# Minibinder variants against catechol 2,3-dioxygenase

The target was a catechol 2,3-dioxygenase from Gammaproteobacteria, possibly a single domain of the protein. Its binding site consisted mainly of a helix and the loop that follows, offering nonpolar side chains, exposed backbone and some negative charge.

Target sequence: MSVHFRVTKVEHVGIRVSDPEESVRFYQLLGFKEVVHLPDHQACELTNADGITVNLIFNGEAHNPKIYNPLQDAQPKRPGITHIAFVIDSMPQFLEFCASNNIAITEGPIRIGERRVACFIRDPDGVVLEFNALNTQ

The binder was a 66-residue miniprotein that faced this site with four strands.

Starting sequence: SKRERFIRLRFGASVTEDDIRKLAERIAEEADKKNEDVYIVIKTGNPDLEQVKVFIDEKGIRLDPL

Structure prediction before any mutation:
Amino acid sequence: MSVHFRVTKVEHVGIRVSDPEESVRFYQLLGFKEVVHLPDHQACELTNADGITVNLIFNGEAHNPKIYNPLQDAQPKRPGITHIAFVIDSMPQFLEFCASNNIAITEGPIRIGERRVACFIRDPDGVVLEFNALNTQ
Amino acid sequence: SKRERFIRLRFGASVTEDDIRKLAERIAEEADKKNEDVYIVIKTGNPDLEQVKVFIDEKGIRLDPL
Repeated sequence: MSVHFRVTKVEHVGIRVSDPEESVRFYQLLGFKEVVHLPDHQACELTNADGITVNLIFNGEAHNPKIYNPLQDAQPKRPGITHIAFVIDSMPQFLEFCASNNIAITEGPIRIGERRVACFIRDPDGVVLEFNALNTQ
Repeated sequence: SKRERFIRLRFGASVTEDDIRKLAERIAEEADKKNEDVYIVIKTGNPDLEQVKVFIDEKGIRLDPL
């Protein structure tokens, strides 16, 4: 007998955070809402309207976010996950959202291939988040 | 639908708010001729203007945080 399986989708992304209340509020600003709280595991699950899930793990130690980011700050450039990329429906509306919430754009706008534009921000612990949208100029 | 243009710019420490407003006005003139909306992220070395977001659309020219 042969065994077959395939990956069908990403179930969630896990993010260790140092300040649970601050991080939950931040991801709530991005449209996620808490659906599961796991007090025995010191974690929670946030899901948005499109079923994208982030698991916040509350046992992170605080650090200076400007000192470490594998994508943008690290030397040497170590192998590993560098960031999370989200698709959004409107780059102009994302930029309005960032302006309204005093969120700095850490990199971008930049063109990705022929048809996409991306901007990058950081979460409260310095995790790099990419937001990209179609731009069909 | 209307074309959207995204621009990133970097300036040094001596750039002023007036410099940014004058630049935005020139870009808006070109955007009007091309019937485009323009969105700009400006980073500077000026500690009072570290990042300025510029929105050029039907509402006119808007600068944040200016």

All structures and binding effects described here were computed, and none has been tested by experiment. Each candidate was made from the current lead, initially the starting design, and compared with it.

## 1. Phe55Asn

Phe55Asn, in the binder's third strand, gave a large predicted loss. The phenylalanine had rested against Leu95, Glu96 and Ala99 on the target helix, whereas the asparagine variant could not be placed reliably. A small polar amide was probably a poor substitute for a ring covering this largely nonpolar patch.

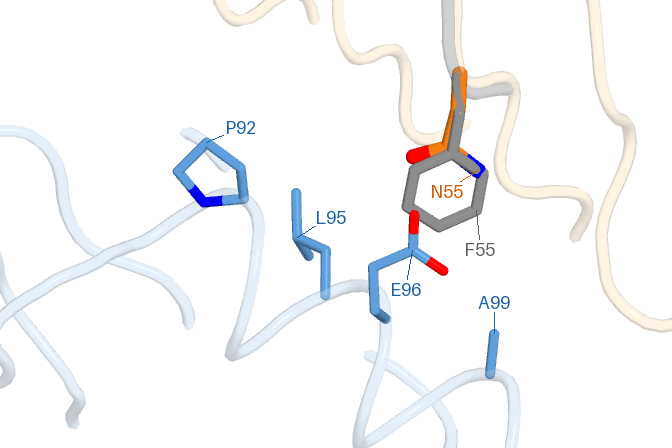
Phe55Asn overlaid on the earlier pose, with the old side chain in gray, the new one in orange and target Pro92, Leu95, Glu96 and Ala99 in blue. Each close-up shows one of several predicted models, with close polar atoms joined by dashes; the discussion ignores those that don't recur across predictions.

## 2. Phe11Leu

The modelled interaction got stronger with Phe11Leu, and this candidate became the current lead. Neither side chain at this first-strand position kept steady contact with the target. Binder Arg3 gained a contact with target Gln137, but the contacts did not clearly explain the improvement.

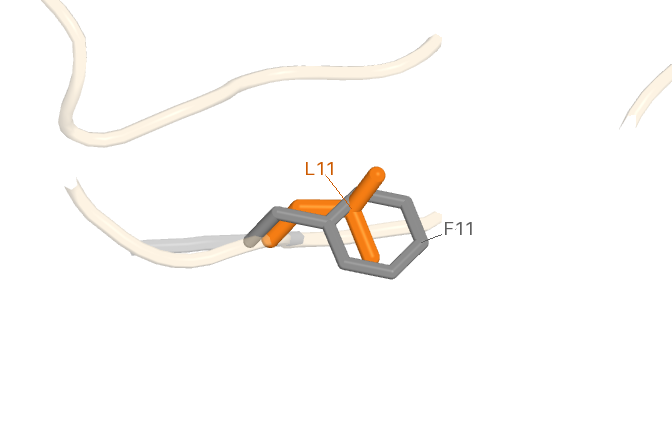
Phe11Leu, with no target residue near enough to be drawn.

## 3. Glu4Thr

Glu4Thr was expected to reduce affinity sharply and was dropped. The first-strand glutamate had lain against target Pro92, and with threonine no dependable binding arrangement emerged. The shorter, branched side chain may have lacked the reach to cover the proline.

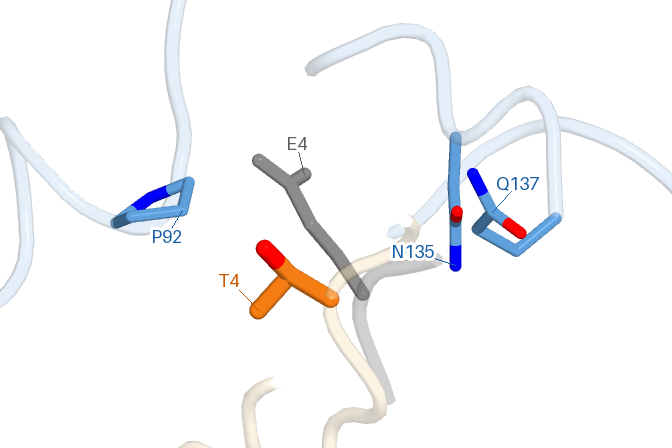
Glu4Thr overlaid on the earlier pose, near target Pro92, Asn135 and Gln137.

## 4. Arg8Ser

Arg8Ser brought a predicted gain and joined Phe11Leu in the current lead. The first-strand arginine had formed a salt bridge with target Glu107 and leaned on Gly108 and Pro109. Serine only grazed the latter two, and binder Arg3 lost its contact with target Gln137. These losses did not account for the gain, although a small side chain may have been easier to fit beside the target loop.

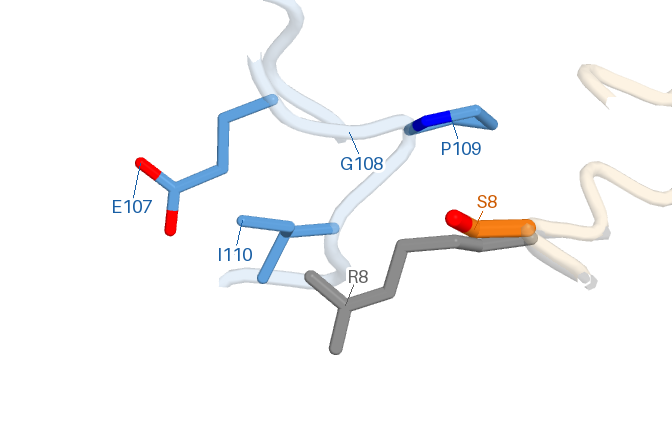
Arg8Ser beside target Glu107, Gly108, Pro109 and Ile110.

## 5. Phe6Ile

With Phe6Ile, the modelled interaction became far weaker. From the first strand, the phenylalanine had reached a hydrophobic cluster of target Met91, Pro92, Leu95, Pro109 and Val117. The isoleucine variant had no well-defined placement, suggesting that hydrophobicity alone was insufficient and that the broad ring was needed to span helix and loop.

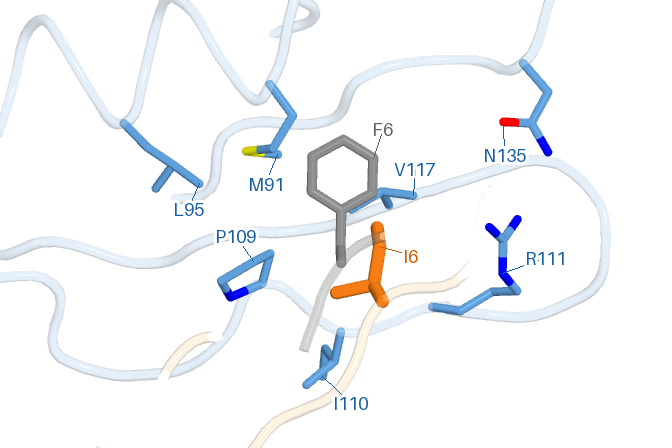
Phe6Ile among target residues including Met91, Leu95, Pro109 and Val117.

## 6. Gln51Tyr

A large predicted loss followed Gln51Tyr in the third strand. Glutamine had fitted against target Ala104 and Ile105 and hydrogen-bonded to the Ile105 backbone. With tyrosine, the binder's position became uncertain. The bulky, rigid ring probably could not present a polar group where the amide had met the backbone.

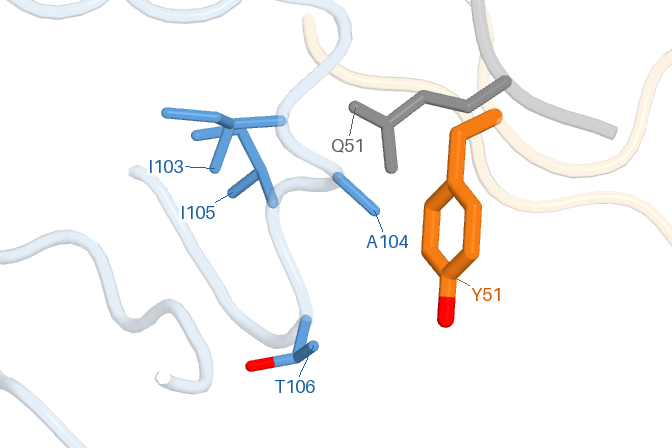
Gln51Tyr alongside target Ile103, Ala104, Ile105 and Thr106.

## 7. Tyr39Leu

Tyr39Leu, in the second strand, was expected to reduce affinity greatly. Tyrosine had covered target Pro92, and the leucine variant yielded no convincing complex. Aromatic faces often stack well on proline rings, an interaction that a branched aliphatic group may have failed to replace.

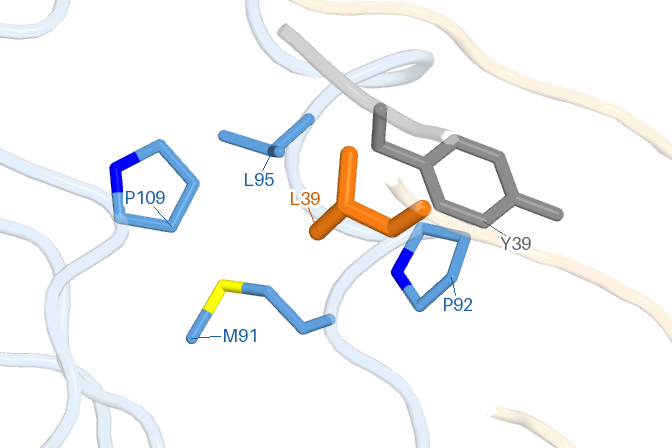
Tyr39Leu near target Met91, Pro92, Leu95 and Pro109.

## 8. Lys53Gly

Lys53Gly left the modelled interaction much weaker. The third-strand lysine had stretched across target Cys98, Ala99 and Ile105 and hydrogen-bonded to the Ile103 backbone. Glycine made no lasting contact, and binder Phe55 lost touch with target Ala99. Removing both the carbon chain and its polar tip probably explained the loss, and glycine may also have loosened the strand.

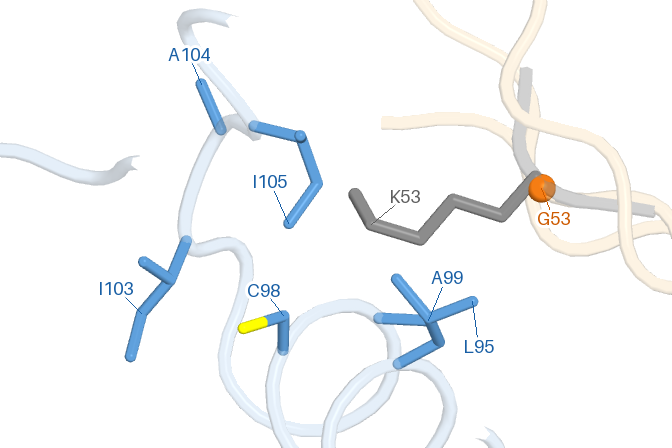
Lys53Gly facing target residues including Cys98, Ala99, Ile103 and Ile105.

## 9. Tyr39Met

The predicted loss from Tyr39Met was large. Where tyrosine had sat on target Pro92, methionine left the binder without a reliable orientation. Since a flexible nonpolar chain fared poorly, as leucine had, the position appeared to depend on tyrosine's ring or possibly its hydroxyl.

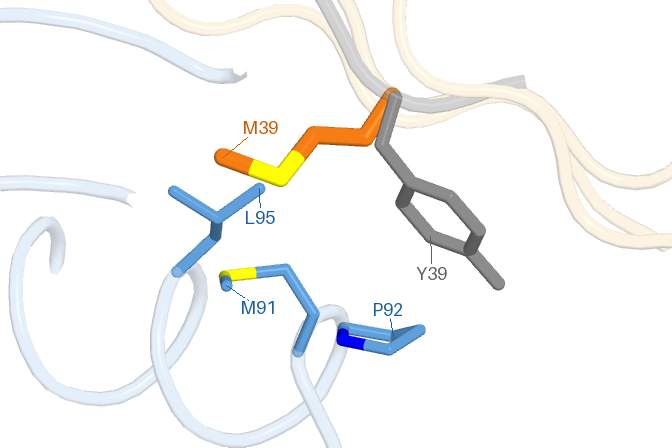
Tyr39Met overlaid on the earlier pose, by target Met91, Pro92 and Leu95.

## 10. Asp64His

Asp64His was expected to enhance affinity and was carried forward with Phe11Leu and Arg8Ser. The fourth-strand aspartate had simply rested on target Ala99. Histidine kept that contact and added a hydrogen bond to the Ala99 backbone. Unlike a charged aspartate, histidine can donate a hydrogen bond to a carbonyl, a plausible source of the gain.

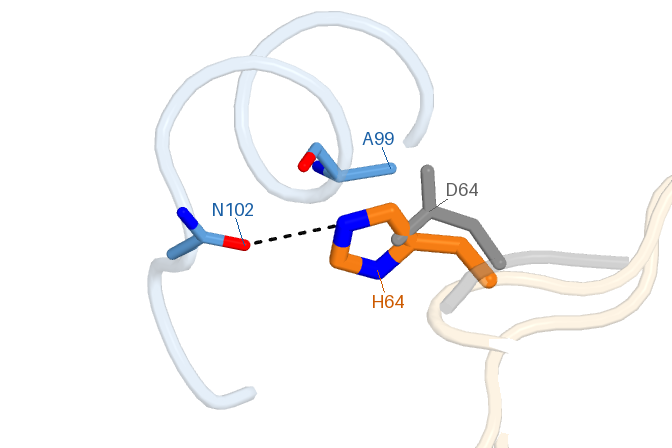
Asp64His next to target Ala99 and Asn102.

## 11. Gln51Met

The modelled interaction weakened greatly with Gln51Met. Methionine preserved glutamine's packing against target Ala104 and Ile105 but lost the hydrogen bond to the Ile105 backbone, while binder Lys43 stopped packing against target Thr106. Together with the tyrosine result, this pointed to a need for a well-placed polar group.

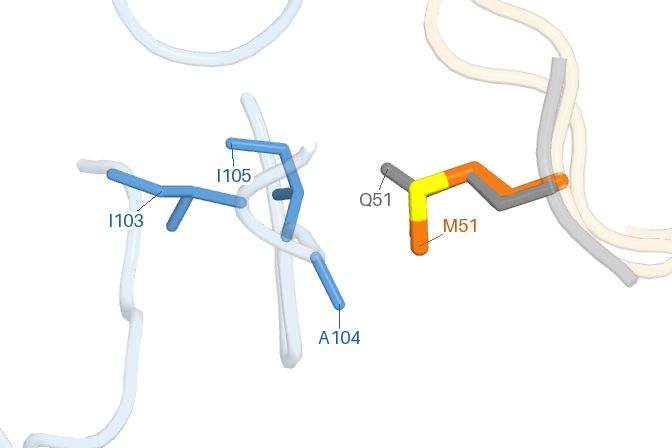
Gln51Met beside target Ile103, Ala104 and Ile105.

## 12. Ile7Asn

Ile7Asn produced a predicted loss and was not kept. Both residues only brushed target Pro109, and neighbouring binder Ser8 moved its contact from Pro109 to Gly108. These small differences explained little, though asparagine may have supported the first strand less well than isoleucine.

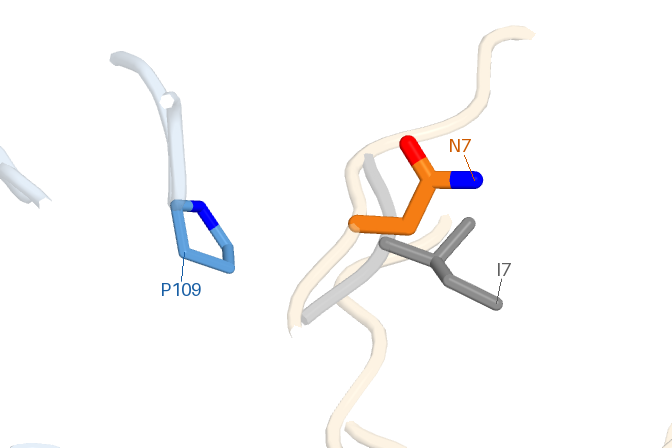
Ile7Asn near target Pro109.

## 13. Val41Ser

Affinity was expected to fall steeply with Val41Ser. The second-strand valine had nestled against target Ile105 and Pro109, whereas serine touched Gly108 and hydrogen-bonded to its backbone. The binder shifted and gained contacts, including a salt bridge from its Lys43 to target Glu107. However, Lys43 lost its bond to the target Ile105 backbone, and binder Phe6 and Ser8 parted from target Leu95 and Pro109, respectively. The new contacts apparently could not make up for the original hydrophobic fit.

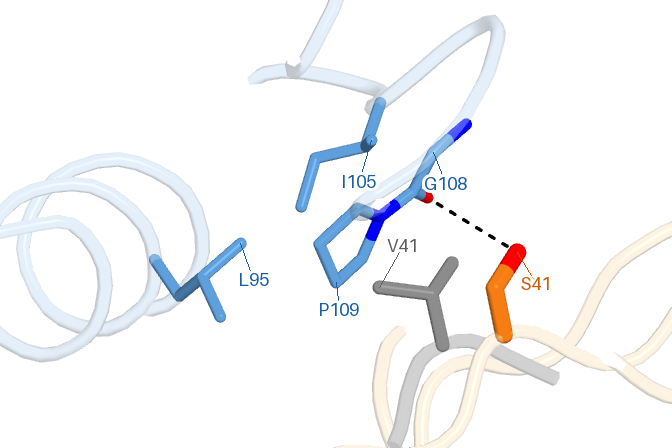
Val41Ser among target Leu95, Ile105, Gly108 and Pro109.

## 14. Glu4Leu

Glu4Leu led to a large predicted loss. Glutamate had contacted target Pro92, but the leucine variant could not be positioned with confidence. As with threonine, branching may have fitted poorly here, or the position may have needed a charged tip.

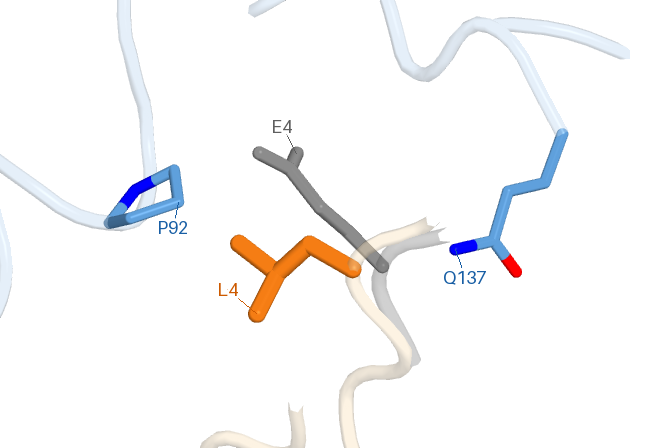
Glu4Leu overlaid on the earlier pose, near target Pro92 and Gln137.

## 15. Lys43Arg

Lys43Arg left predicted affinity about the same, so the current lead kept its second-strand lysine. That residue had packed against target Thr106 and hydrogen-bonded to the backbone of Ile105 and Thr106. Arginine bonded to the backbone of Ile105 and Gly108, while binder Ser8 lost contact with target Pro109. Either long, positively charged donor seemed to suit this loop.

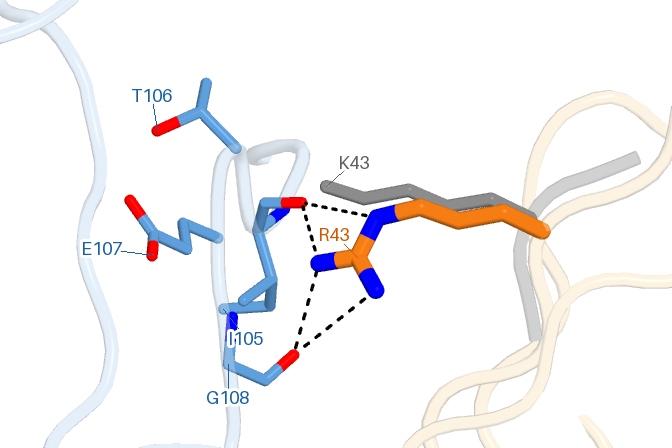
Lys43Arg along target Ile105, Thr106, Glu107 and Gly108.

## 16. Phe55Arg

Phe55Arg made the modelled interaction far weaker. Arginine traded the ring's packing on target Leu95, Glu96 and Ala99 for a salt bridge to Glu96. Meanwhile, binder Arg62 lost its own bridge to Glu96, and binder Lys43 lost its bond to the target Ile105 backbone. Binder Leu66 gained contacts with target Asn102 and Ala104, and binder Asp57 no longer sat near the like charge of Glu96, but neither was enough. As with asparagine, the likely cost was the loss of nonpolar cover on the helix.

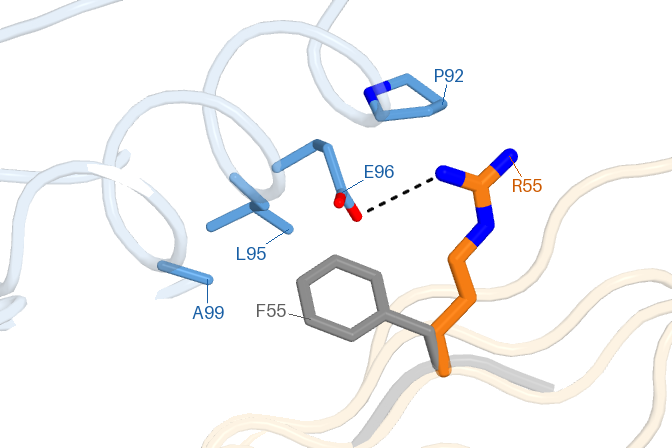
Phe55Arg facing target Pro92, Leu95, Glu96 and Ala99.

## 17. Glu4Lys

Predicted binding was essentially unchanged by Glu4Lys, which was not adopted. Lysine retained the contact with target Pro92, reached Gln137 and hydrogen-bonded to the Thr136 backbone. Elsewhere, binder Phe6 lost contact with target Leu95, as did binder Ser8 with target Pro109. Given the threonine and leucine results, a long, flexible side chain with a charged end seemed to matter more than the sign of the charge.

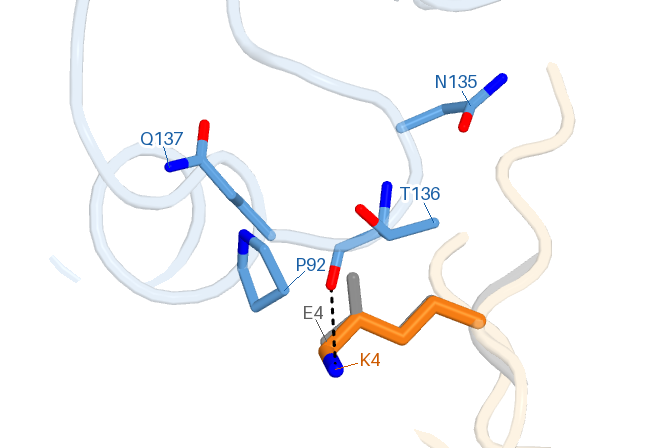
Glu4Lys near target Pro92, Asn135, Thr136 and Gln137.

## The final design

The best design combined Arg8Ser, Phe11Leu and Asp64His. It showed a large predicted gain over the start, and its interface was modelled with confidence.

Final sequence: SKRERFISLRLGASVTEDDIRKLAERIAEEADKKNEDVYIVIKTGNPDLEQVKVFIDEKGIRLHPL

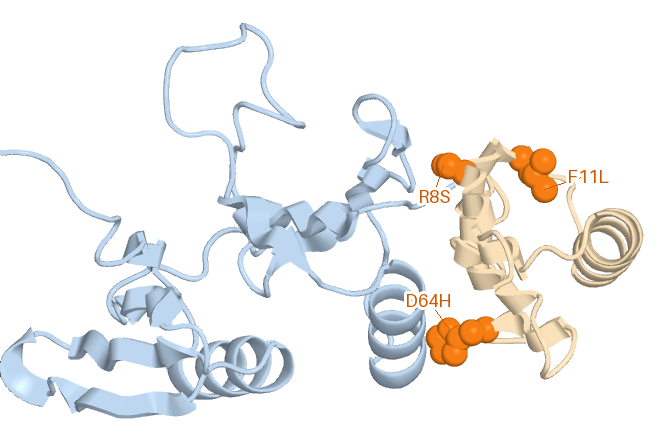
The whole final complex, with the target in pale blue, the binder in pale orange and side chains that differ from the start as orange spheres.

## What this target wants from a binder

The predictions favored aromatic binder residues over the target's nonpolar surface: Phe6 between helix and loop, Tyr39 on Pro92, and Phe55 across Leu95 and Ala99. Binder Val41 added a compact hydrophobic contact with target Ile105 and Pro109.

They also favored hydrogen-bond donors that reached exposed target backbone: lysine or arginine at binder position 43, glutamine at 51, lysine at 53 and histidine at 64. Binder position 4 accepted glutamate or lysine, serine was preferred to arginine at 8, and leucine was preferred to phenylalanine at 11 for unclear reasons.

The models argued against removing the interface rings, giving up the backbone bonds at binder positions 51 and 53, or placing threonine or leucine at 4 or asparagine at 7. Trading hydrophobic packing at 41 or 55 for a new hydrogen bond or salt bridge carried a large predicted cost.